# Design review: a minibinder against a PemK-like protein

The target is a PemK-like protein from Rhodobacterales.

Target sequence: MPPRRPAIEAFDEPKPKQQTTLTPVQKGSVYGFNFPFNDTAEFPHPGIVIASKVGPRGCKKKVGVIALAITHSEQQVSWKDKKAIFVPDEEKKRMGLDADAQWVCLFEQVTAFFPDDIKTITSASSSYLGQASEAFTATVFGAWNDYRKS

Starting binder: MSEEERRLLRELFEALMRAADRGASEEEAERIAEEYRERLGEEIAEDALGIFEWYREEREAGKAEEFREAYDPFGPEEFLRMIREAARR

A model of the two together, with the target as the first chain:
Amino acid sequence: MPPRRPAIEAFDEPKPKQQTTLTPVQKGSVYGFNFPFNDTAEFPHPGIVIASKVGPRGCKKKVGVIALAITHSEQQVSWKDKKAIFVPDEEKKRMGLDADAQWVCLFEQVTAFFPDDIKTITSASSSYLGQASEAFTATVFGAWNDYRKS
Amino acid sequence: MSEEERRLLRELFEALMRAADRGASEEEAERIAEEYRERLGEEIAEDALGIFEWYREEREAGKAEEFREAYDPFGPEEFLRMIREAARR
Repeated sequence: MPPRRPAIEAFDEPKPKQQTTLTPVQKGSVYGFNFPFNDTAEFPHPGIVIASKVGPRGCKKKVGVIALAITHSEQQVSWKDKKAIFVPDEEKKRMGLDADAQWVCLFEQVTAFFPDDIKTITSASSSYLGQASEAFTATVFGAWNDYRKS
Repeated sequence: MSEEERRLLRELFEALMRAADRGASEEEAERIAEEYRERLGEEIAEDALGIFEWYREEREAGKAEEFREAYDPFGPEEFLRMIREAARR
């Protein structure tokens, strides 16, 4: 059963659409993004939203989000210099990820404007993949916050 | 933006938000931004005034704490980008 937002019953049924209201994107949501860290960044990868802010009045189509990349490659993460958070199996199911080992990269972030910068991953039918639990989202944000301060 | 410019912009944004907390006028906010004009450049200092108006509107809507919590992870450069985007109507 997909995660639900409090007090908004119909919202958890449809796939994400361009928002016409000035509402922040839910933290812990997983979408496709183009991350800027390689020459083939035009291929979307899953990212978990850790921050969201509706822009000022007059910002016609912008809800700013910060998302962290999710990767299958342990070899792309340096344990000592670049940190990552292992995604537990139950969270992978919530987040719409495959069963293979995966990590949230604390060092690989994008700031994007929702919905225009959100991408659909090649094998997916929707740009929205799923929703991490509140507890895991808080863990990721806390780790990221500690990482960026070090 | 250079690291020094980013630090100064953060300092200016925080001063402007504190001014809004005190109920400062737009004229007072302009004087605060003027102190940064030579170090940040006229364009950035002028655009930074957008944070004063934006934060004040959020305060009036009862969202001051939420605004500050959102500001922290984004930082001054990303908030400046959002301010500039809104001005491009």

All structures and binding outcomes here are computed predictions, and none has been measured.

## E58F+A70V

Binder E58 forms a salt bridge with target K53, and binder A70 rests against the same lysine. Were the binder to take on E58F+A70V, the predicted result would be a large loss of binding. The mutant cannot be placed reliably on the target. Losing the charge pair and crowding the lysine are both plausible causes.

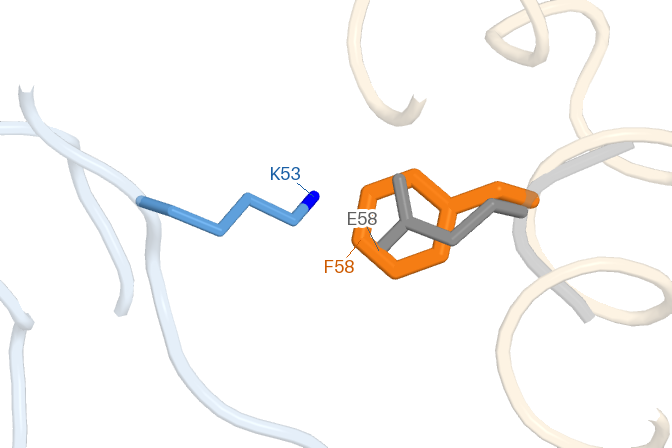
E58F beside target K53, overlaid on the baseline pose, with the old side chain gray, the new one orange and the target blue. The close-ups each come from a single predicted structure, whose polar contacts are dashed; the description keeps to bonds found in a majority of the models.

## W54I

Binder W54, in helix 3, lies against target K53, G55 and P56. W54I makes for a far worse binder in prediction. No dependable pose emerges, perhaps because branched isoleucine cannot cover this glycine-proline loop as a broad, flat ring does.

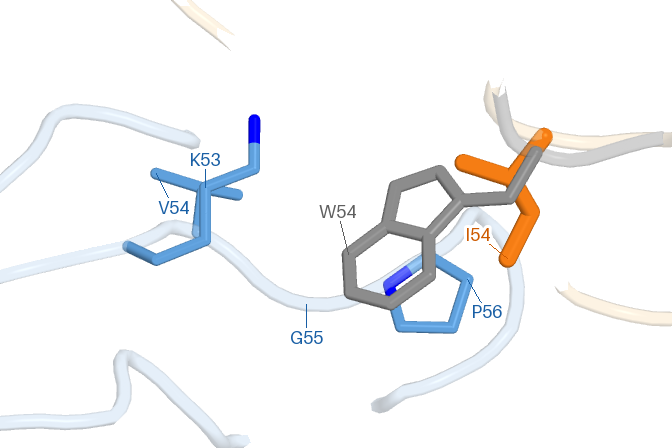
W54I on the baseline pose, with target K53, V54, G55 and P56.

## W54F+F74K

This mutant shrinks the W54 ring and replaces binder F74, which contacts target strand residues A51 to K53, G64 to I66, and T111. Following W54F+F74K, the binder is expected to bind much less tightly. Its placement is uncertain. Burying a positive charge beside target K53 is probably costly, though either substitution could be responsible.

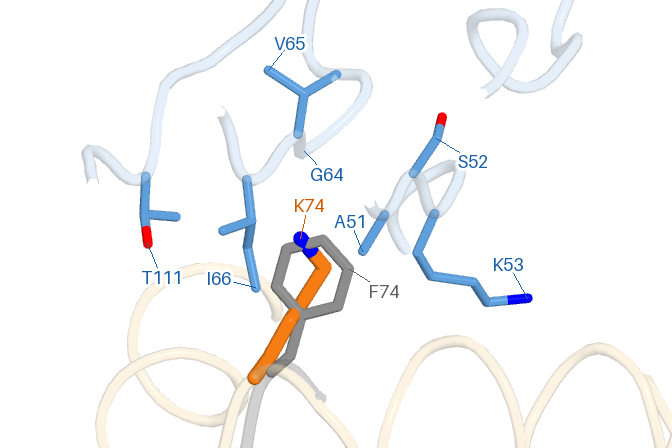
F74K on the baseline pose, among target A51 to K53, G64 to I66, and T111.

## E58W+R81W

Binder E58 pairs with target K53, while binder R81 leans on target F113. Swapped into the baseline, E58W+R81W severely impairs predicted binding. There is no trustworthy complex to inspect, but the salt bridge is necessarily gone, and two bulky rings may be hard to fit.

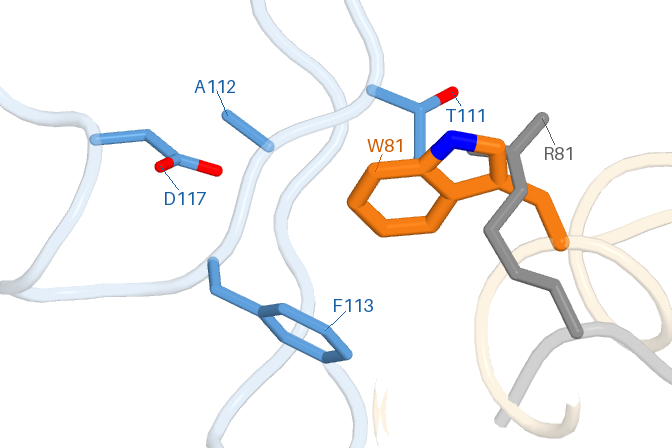
R81W near target T111, A112, F113 and D117.

## R10E+G50S

Neither binder R10, in helix 1, nor G50, in helix 3, touches the target consistently. The prediction for R10E+G50S is a better binder, and it becomes the baseline. The new residues also lack steady contacts; elsewhere, binder M82 gains target K53 and binder F74 loses target T111. These contacts do not explain the gain, although replacing glycine may steady helix 3.

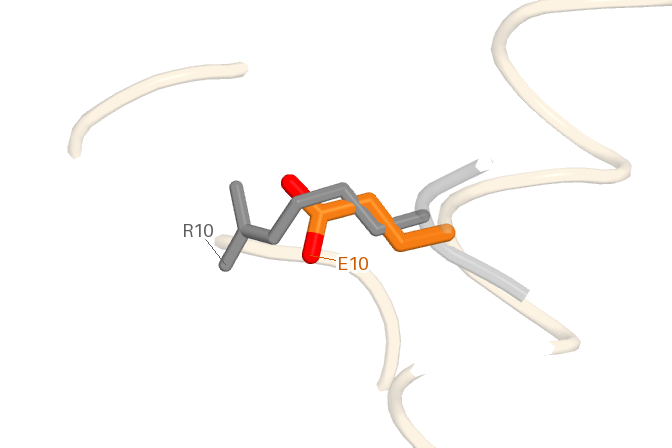
R10E, with no target residue near enough to draw.

## P73Y

Binder P73, in helix 4, meets target A51 and the helical aromatics F141 and W144. Taking on P73Y improves computed binding, and the substitution is kept. Tyrosine retains those partners and adds target R148, while binder F74 regains target T111. The larger ring probably covers more of the target helix.

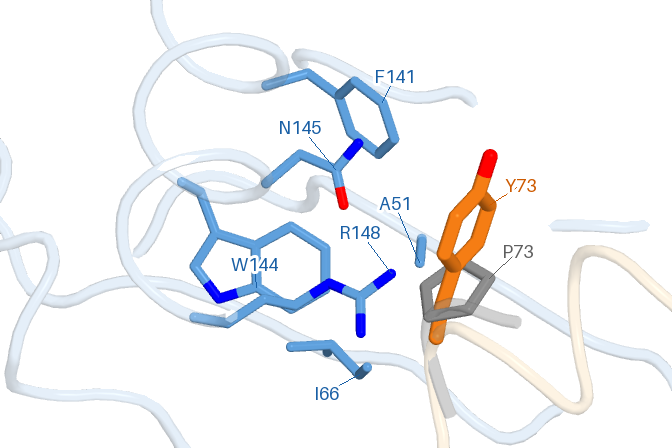
P73Y with target A51, F141, W144 and R148.

## E66S+Y73T+E85Q

Binder E66 has no steady partner, Y73 lies along the target helix, and E85 touches target F113 and forms a salt bridge with target K62. E66S+Y73T+E85Q makes for a weaker predicted binder. T73 keeps only target W144, Q85 keeps only target F113, and S66 gains nothing. Reduced packing and the lost charge pair may both contribute.

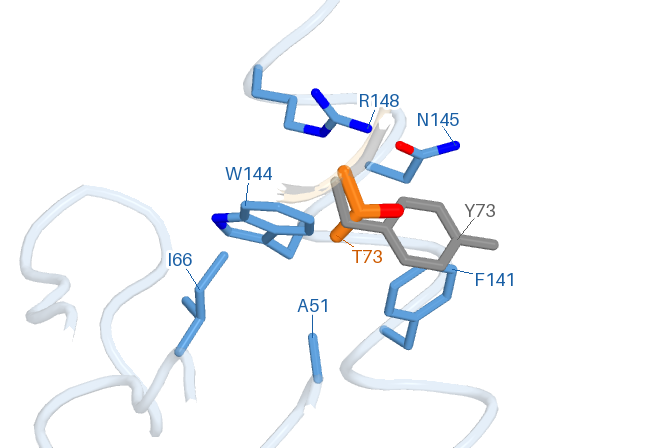
Y73T with target A51, F141, W144 and R148.

## A70V

Binder A70, in helix 4, presents just a methyl group to target K53. Following A70V, modelled binding is far weaker. Valine still touches the lysine, and binder E57 even gains a salt bridge with target R57, so the contacts leave the loss unexplained. A β-branched side chain may suit this helical site poorly.

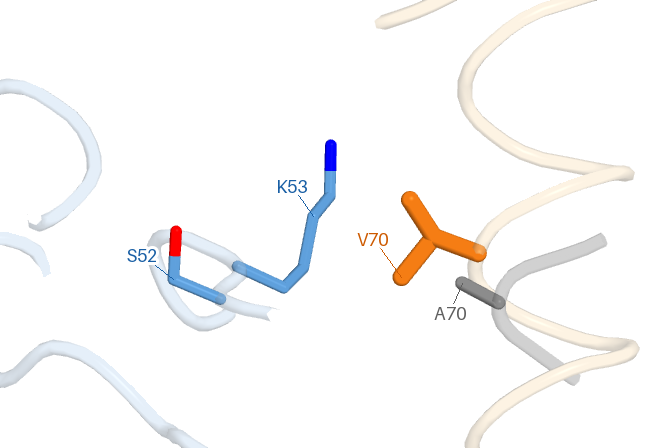
A70V beside target S52 and K53.

## E10R+M82F+A86G

Binder E10 lies off the interface; in helix 5, M82 contacts target K53 and F113, and A86 fits against target P56, G58 and C59. Introduced into the baseline, E10R+M82F+A86G impairs predicted binding. F82 adds target G55, P56 and G64, but G86 only grazes target G58 and C59, and R10 stays clear. Glycine may loosen both helix and loop packing, though the effects cannot be separated.

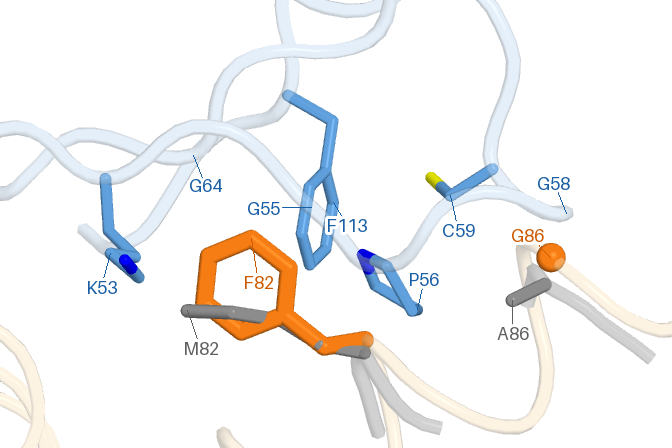
M82F and A86G with target K53, P56, G58, C59 and F113.

## E58K

E58K reverses the charge on the binder's salt-bridge partner for target K53. The forecast is a much worse binder. No reliable pose is found, probably because attraction has become repulsion. This single substitution supports a need for the acid, as the earlier aromatic replacements suggest.

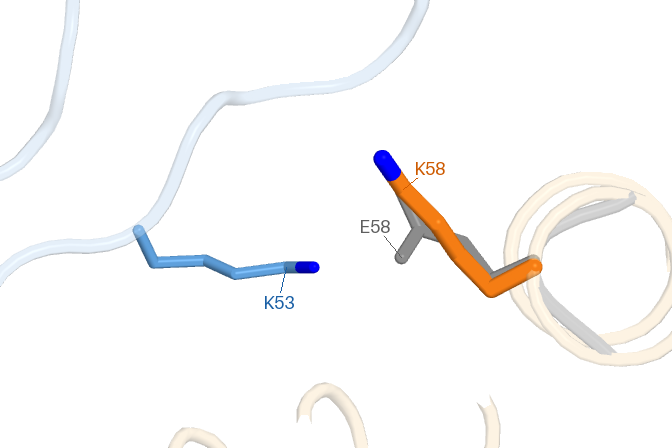
E58K on the baseline pose, beside target K53.

## F74I+I83F

Binder F74 covers the target strands, whereas I83 only brushes target P56. Were the binder to adopt F74I+I83F, a large loss of binding would be expected. The complex is poorly defined. Isoleucine keeps position 74 hydrophobic, so ring shape may matter there, but added bulk at 83 could also be at fault.

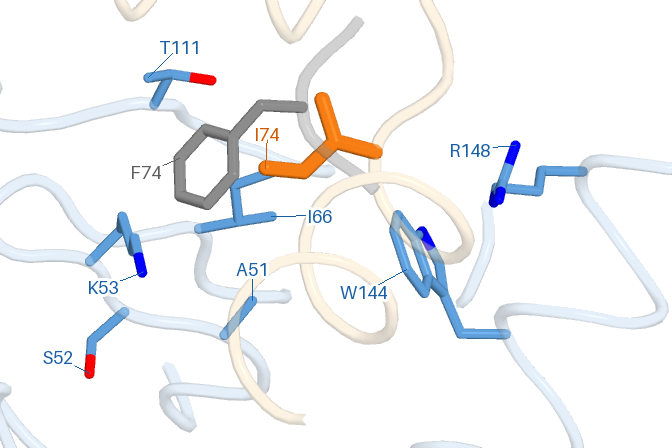
F74I near target A51, S52, K53, I66 and T111.

## L49R+K63Q+E78M

Binder L49 and K63 make no lasting target contact, and E78, in helix 5, touches target T111. L49R+K63Q+E78M makes for a better predicted binder, and all three carry forward. M78 reaches target F113 as well as T111, while R49 and Q63 remain unengaged. Methionine plausibly suits this largely nonpolar patch better than glutamate, although no mutant isolates it.

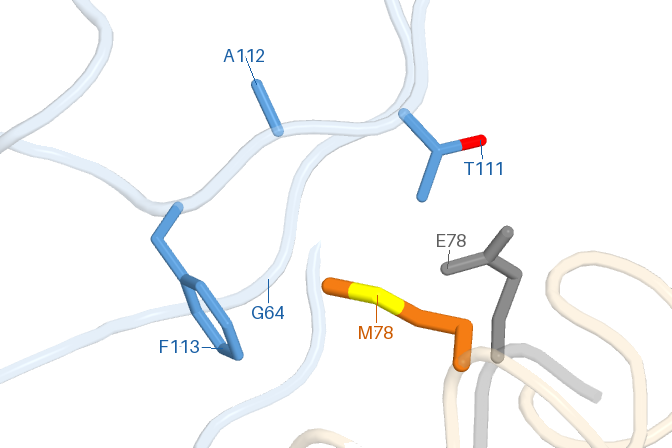
E78M with target G64, T111, A112 and F113.

## W54F

Binder W54 spans target K53, G55 and P56. Following W54F alone, the binder is predicted to hold far less tightly. The pose shifts: F54 meets target C59, and binder E58 and F67 abandon target K53 for the adjacent loop. Binder D72 also loses its salt bridge with target R148. As with isoleucine, the smaller side chain seems unable to keep the binder in register.

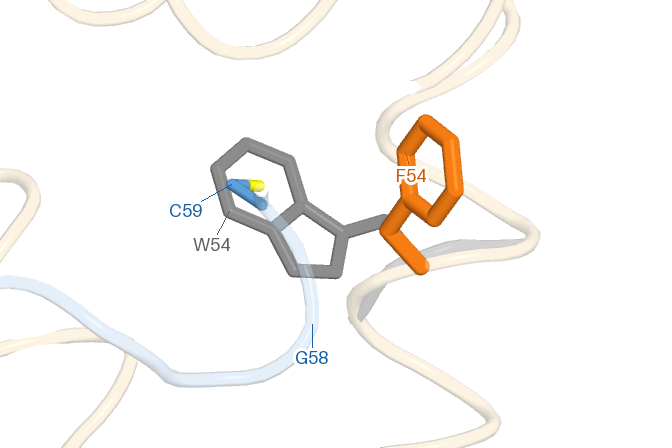
W54F near target G58 and C59, with the old binder overlaid on the new pose.

## Y73V+M82E+A86E

Binder Y73 now contacts target F141, W144 and R148; M82 meets target K53 and F113, and A86 the target's P56 loop. Swapped in, Y73V+M82E+A86E sharply reduces computed binding. No convincing arrangement results. Two acids at packing positions may be costly to desolvate, and the smaller residue at 73 could contribute.

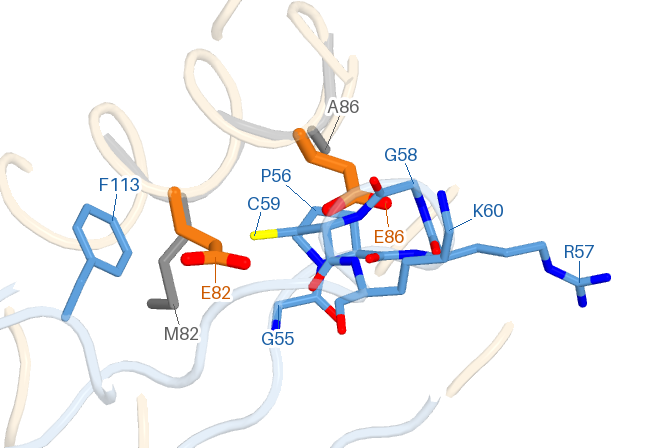
M82E and A86E on the baseline pose, with target G55 to K60 and F113.

## A70D+Y73V

Binder A70 adjoins target K53, and Y73 covers the target helix. For A70D+Y73V, the prediction is a roughly neutral change, so the baseline stands. D70 forms a salt bridge with target K53 as binder E58 loses its own. V73 keeps target F141 and W144 but not R148, and binder M82 adds target G55. Unlike valine at 70, aspartate may pay its way by pairing with the lysine.

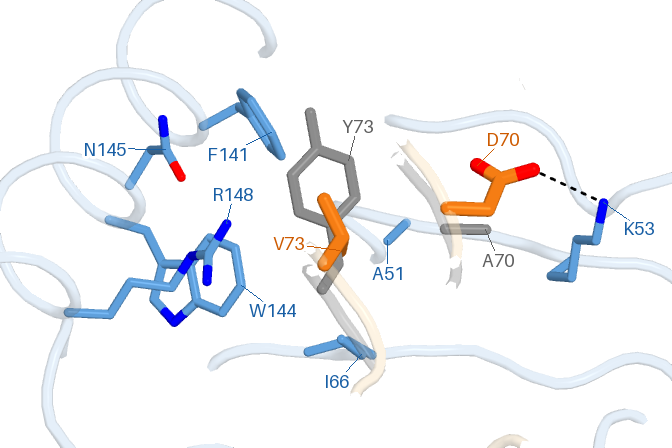
A70D and Y73V with target K53, F141, W144 and R148.

## E57F+F79Y+A86W

Binder E57 and F79 lightly touch target R57 and K53 respectively, and A86 nestles against the target loop. With E57F+F79Y+A86W, the expected result is a loss of binding. In a shifted pose, F57 lies against target R57, and Y79 still only skims the lysine. W86 keeps target P56 but trades G58 and C59 for I8 and F11, while binder R88 gains a backbone hydrogen bond to target K61. Tryptophan may be too large for the original fit.

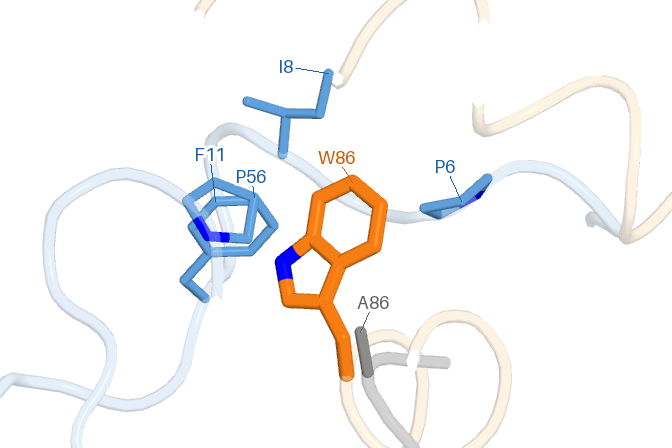
A86W with target P6, I8, F11 and P56, the old binder overlaid on the new pose.

## E58Y+F74Y

Binder E58 pairs with target K53, and F74 sits on the strands around it. E58Y+F74Y makes for a far poorer binder in the modelling. Its position on the target is unresolved. The missing acid could suffice, and a hydroxyl may also be unwelcome at the closely packed position 74.

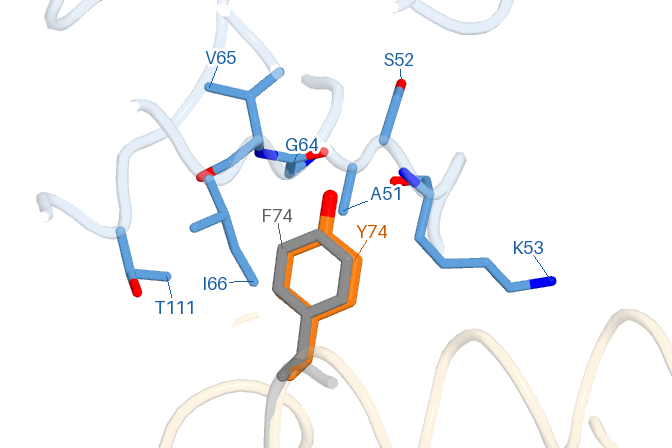
F74Y on the baseline pose, among target A51 to K53, G64 to I66, and T111.

## R10E+L49R+G50S+K63Q+P73Y+E78M

The best design combines these substitutions. It is predicted to bind far better than the starting binder, with a confidently modelled interface.

Final binder: MSEEERRLLEELFEALMRAADRGASEEEAERIAEEYRERLGEEIAEDARSIFEWYREEREAGQAEEFREAYDYFGPEMFLRMIREAARR

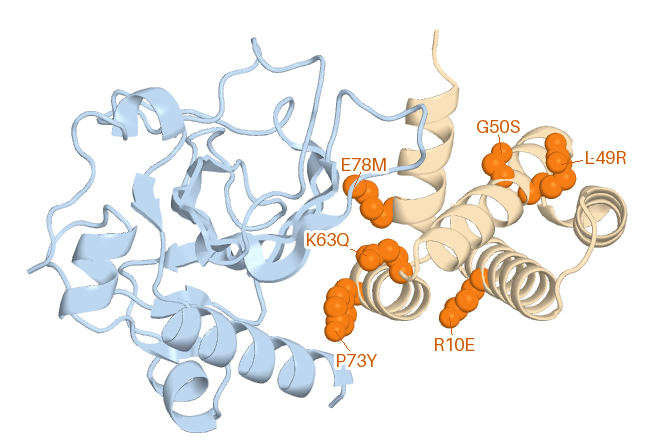
The final complex, with the target pale blue, the binder pale orange and the substituted side chains as orange spheres.

The predictions favor a binder built around target K53, with W54, F67, A70, F74 and M82 packed against it and an acid to pair with it. Binder E58 supplies that acid, though aspartate at 70 appears able to take over. Position 54 favors tryptophan over isoleucine or phenylalanine. Phenylalanine looks safest at 74, although it is only ever replaced alongside other substitutions.

Around this center, the predictions favor binder Y73 against target F141, W144 and R148, methionines at 78 and 82 against target F113, and alanine at 86 against the target loop. Binder D72 and E85 supply salt bridges to target R148 and K62. Of these, only Y73 is supported by a single substitution.

The clearest things to avoid in the binder are a positive charge at 58, a smaller side chain at 54 and valine at 70. Combined mutants also argue against aromatics at 58, acids at 82 and 86, and glycine or tryptophan at 86.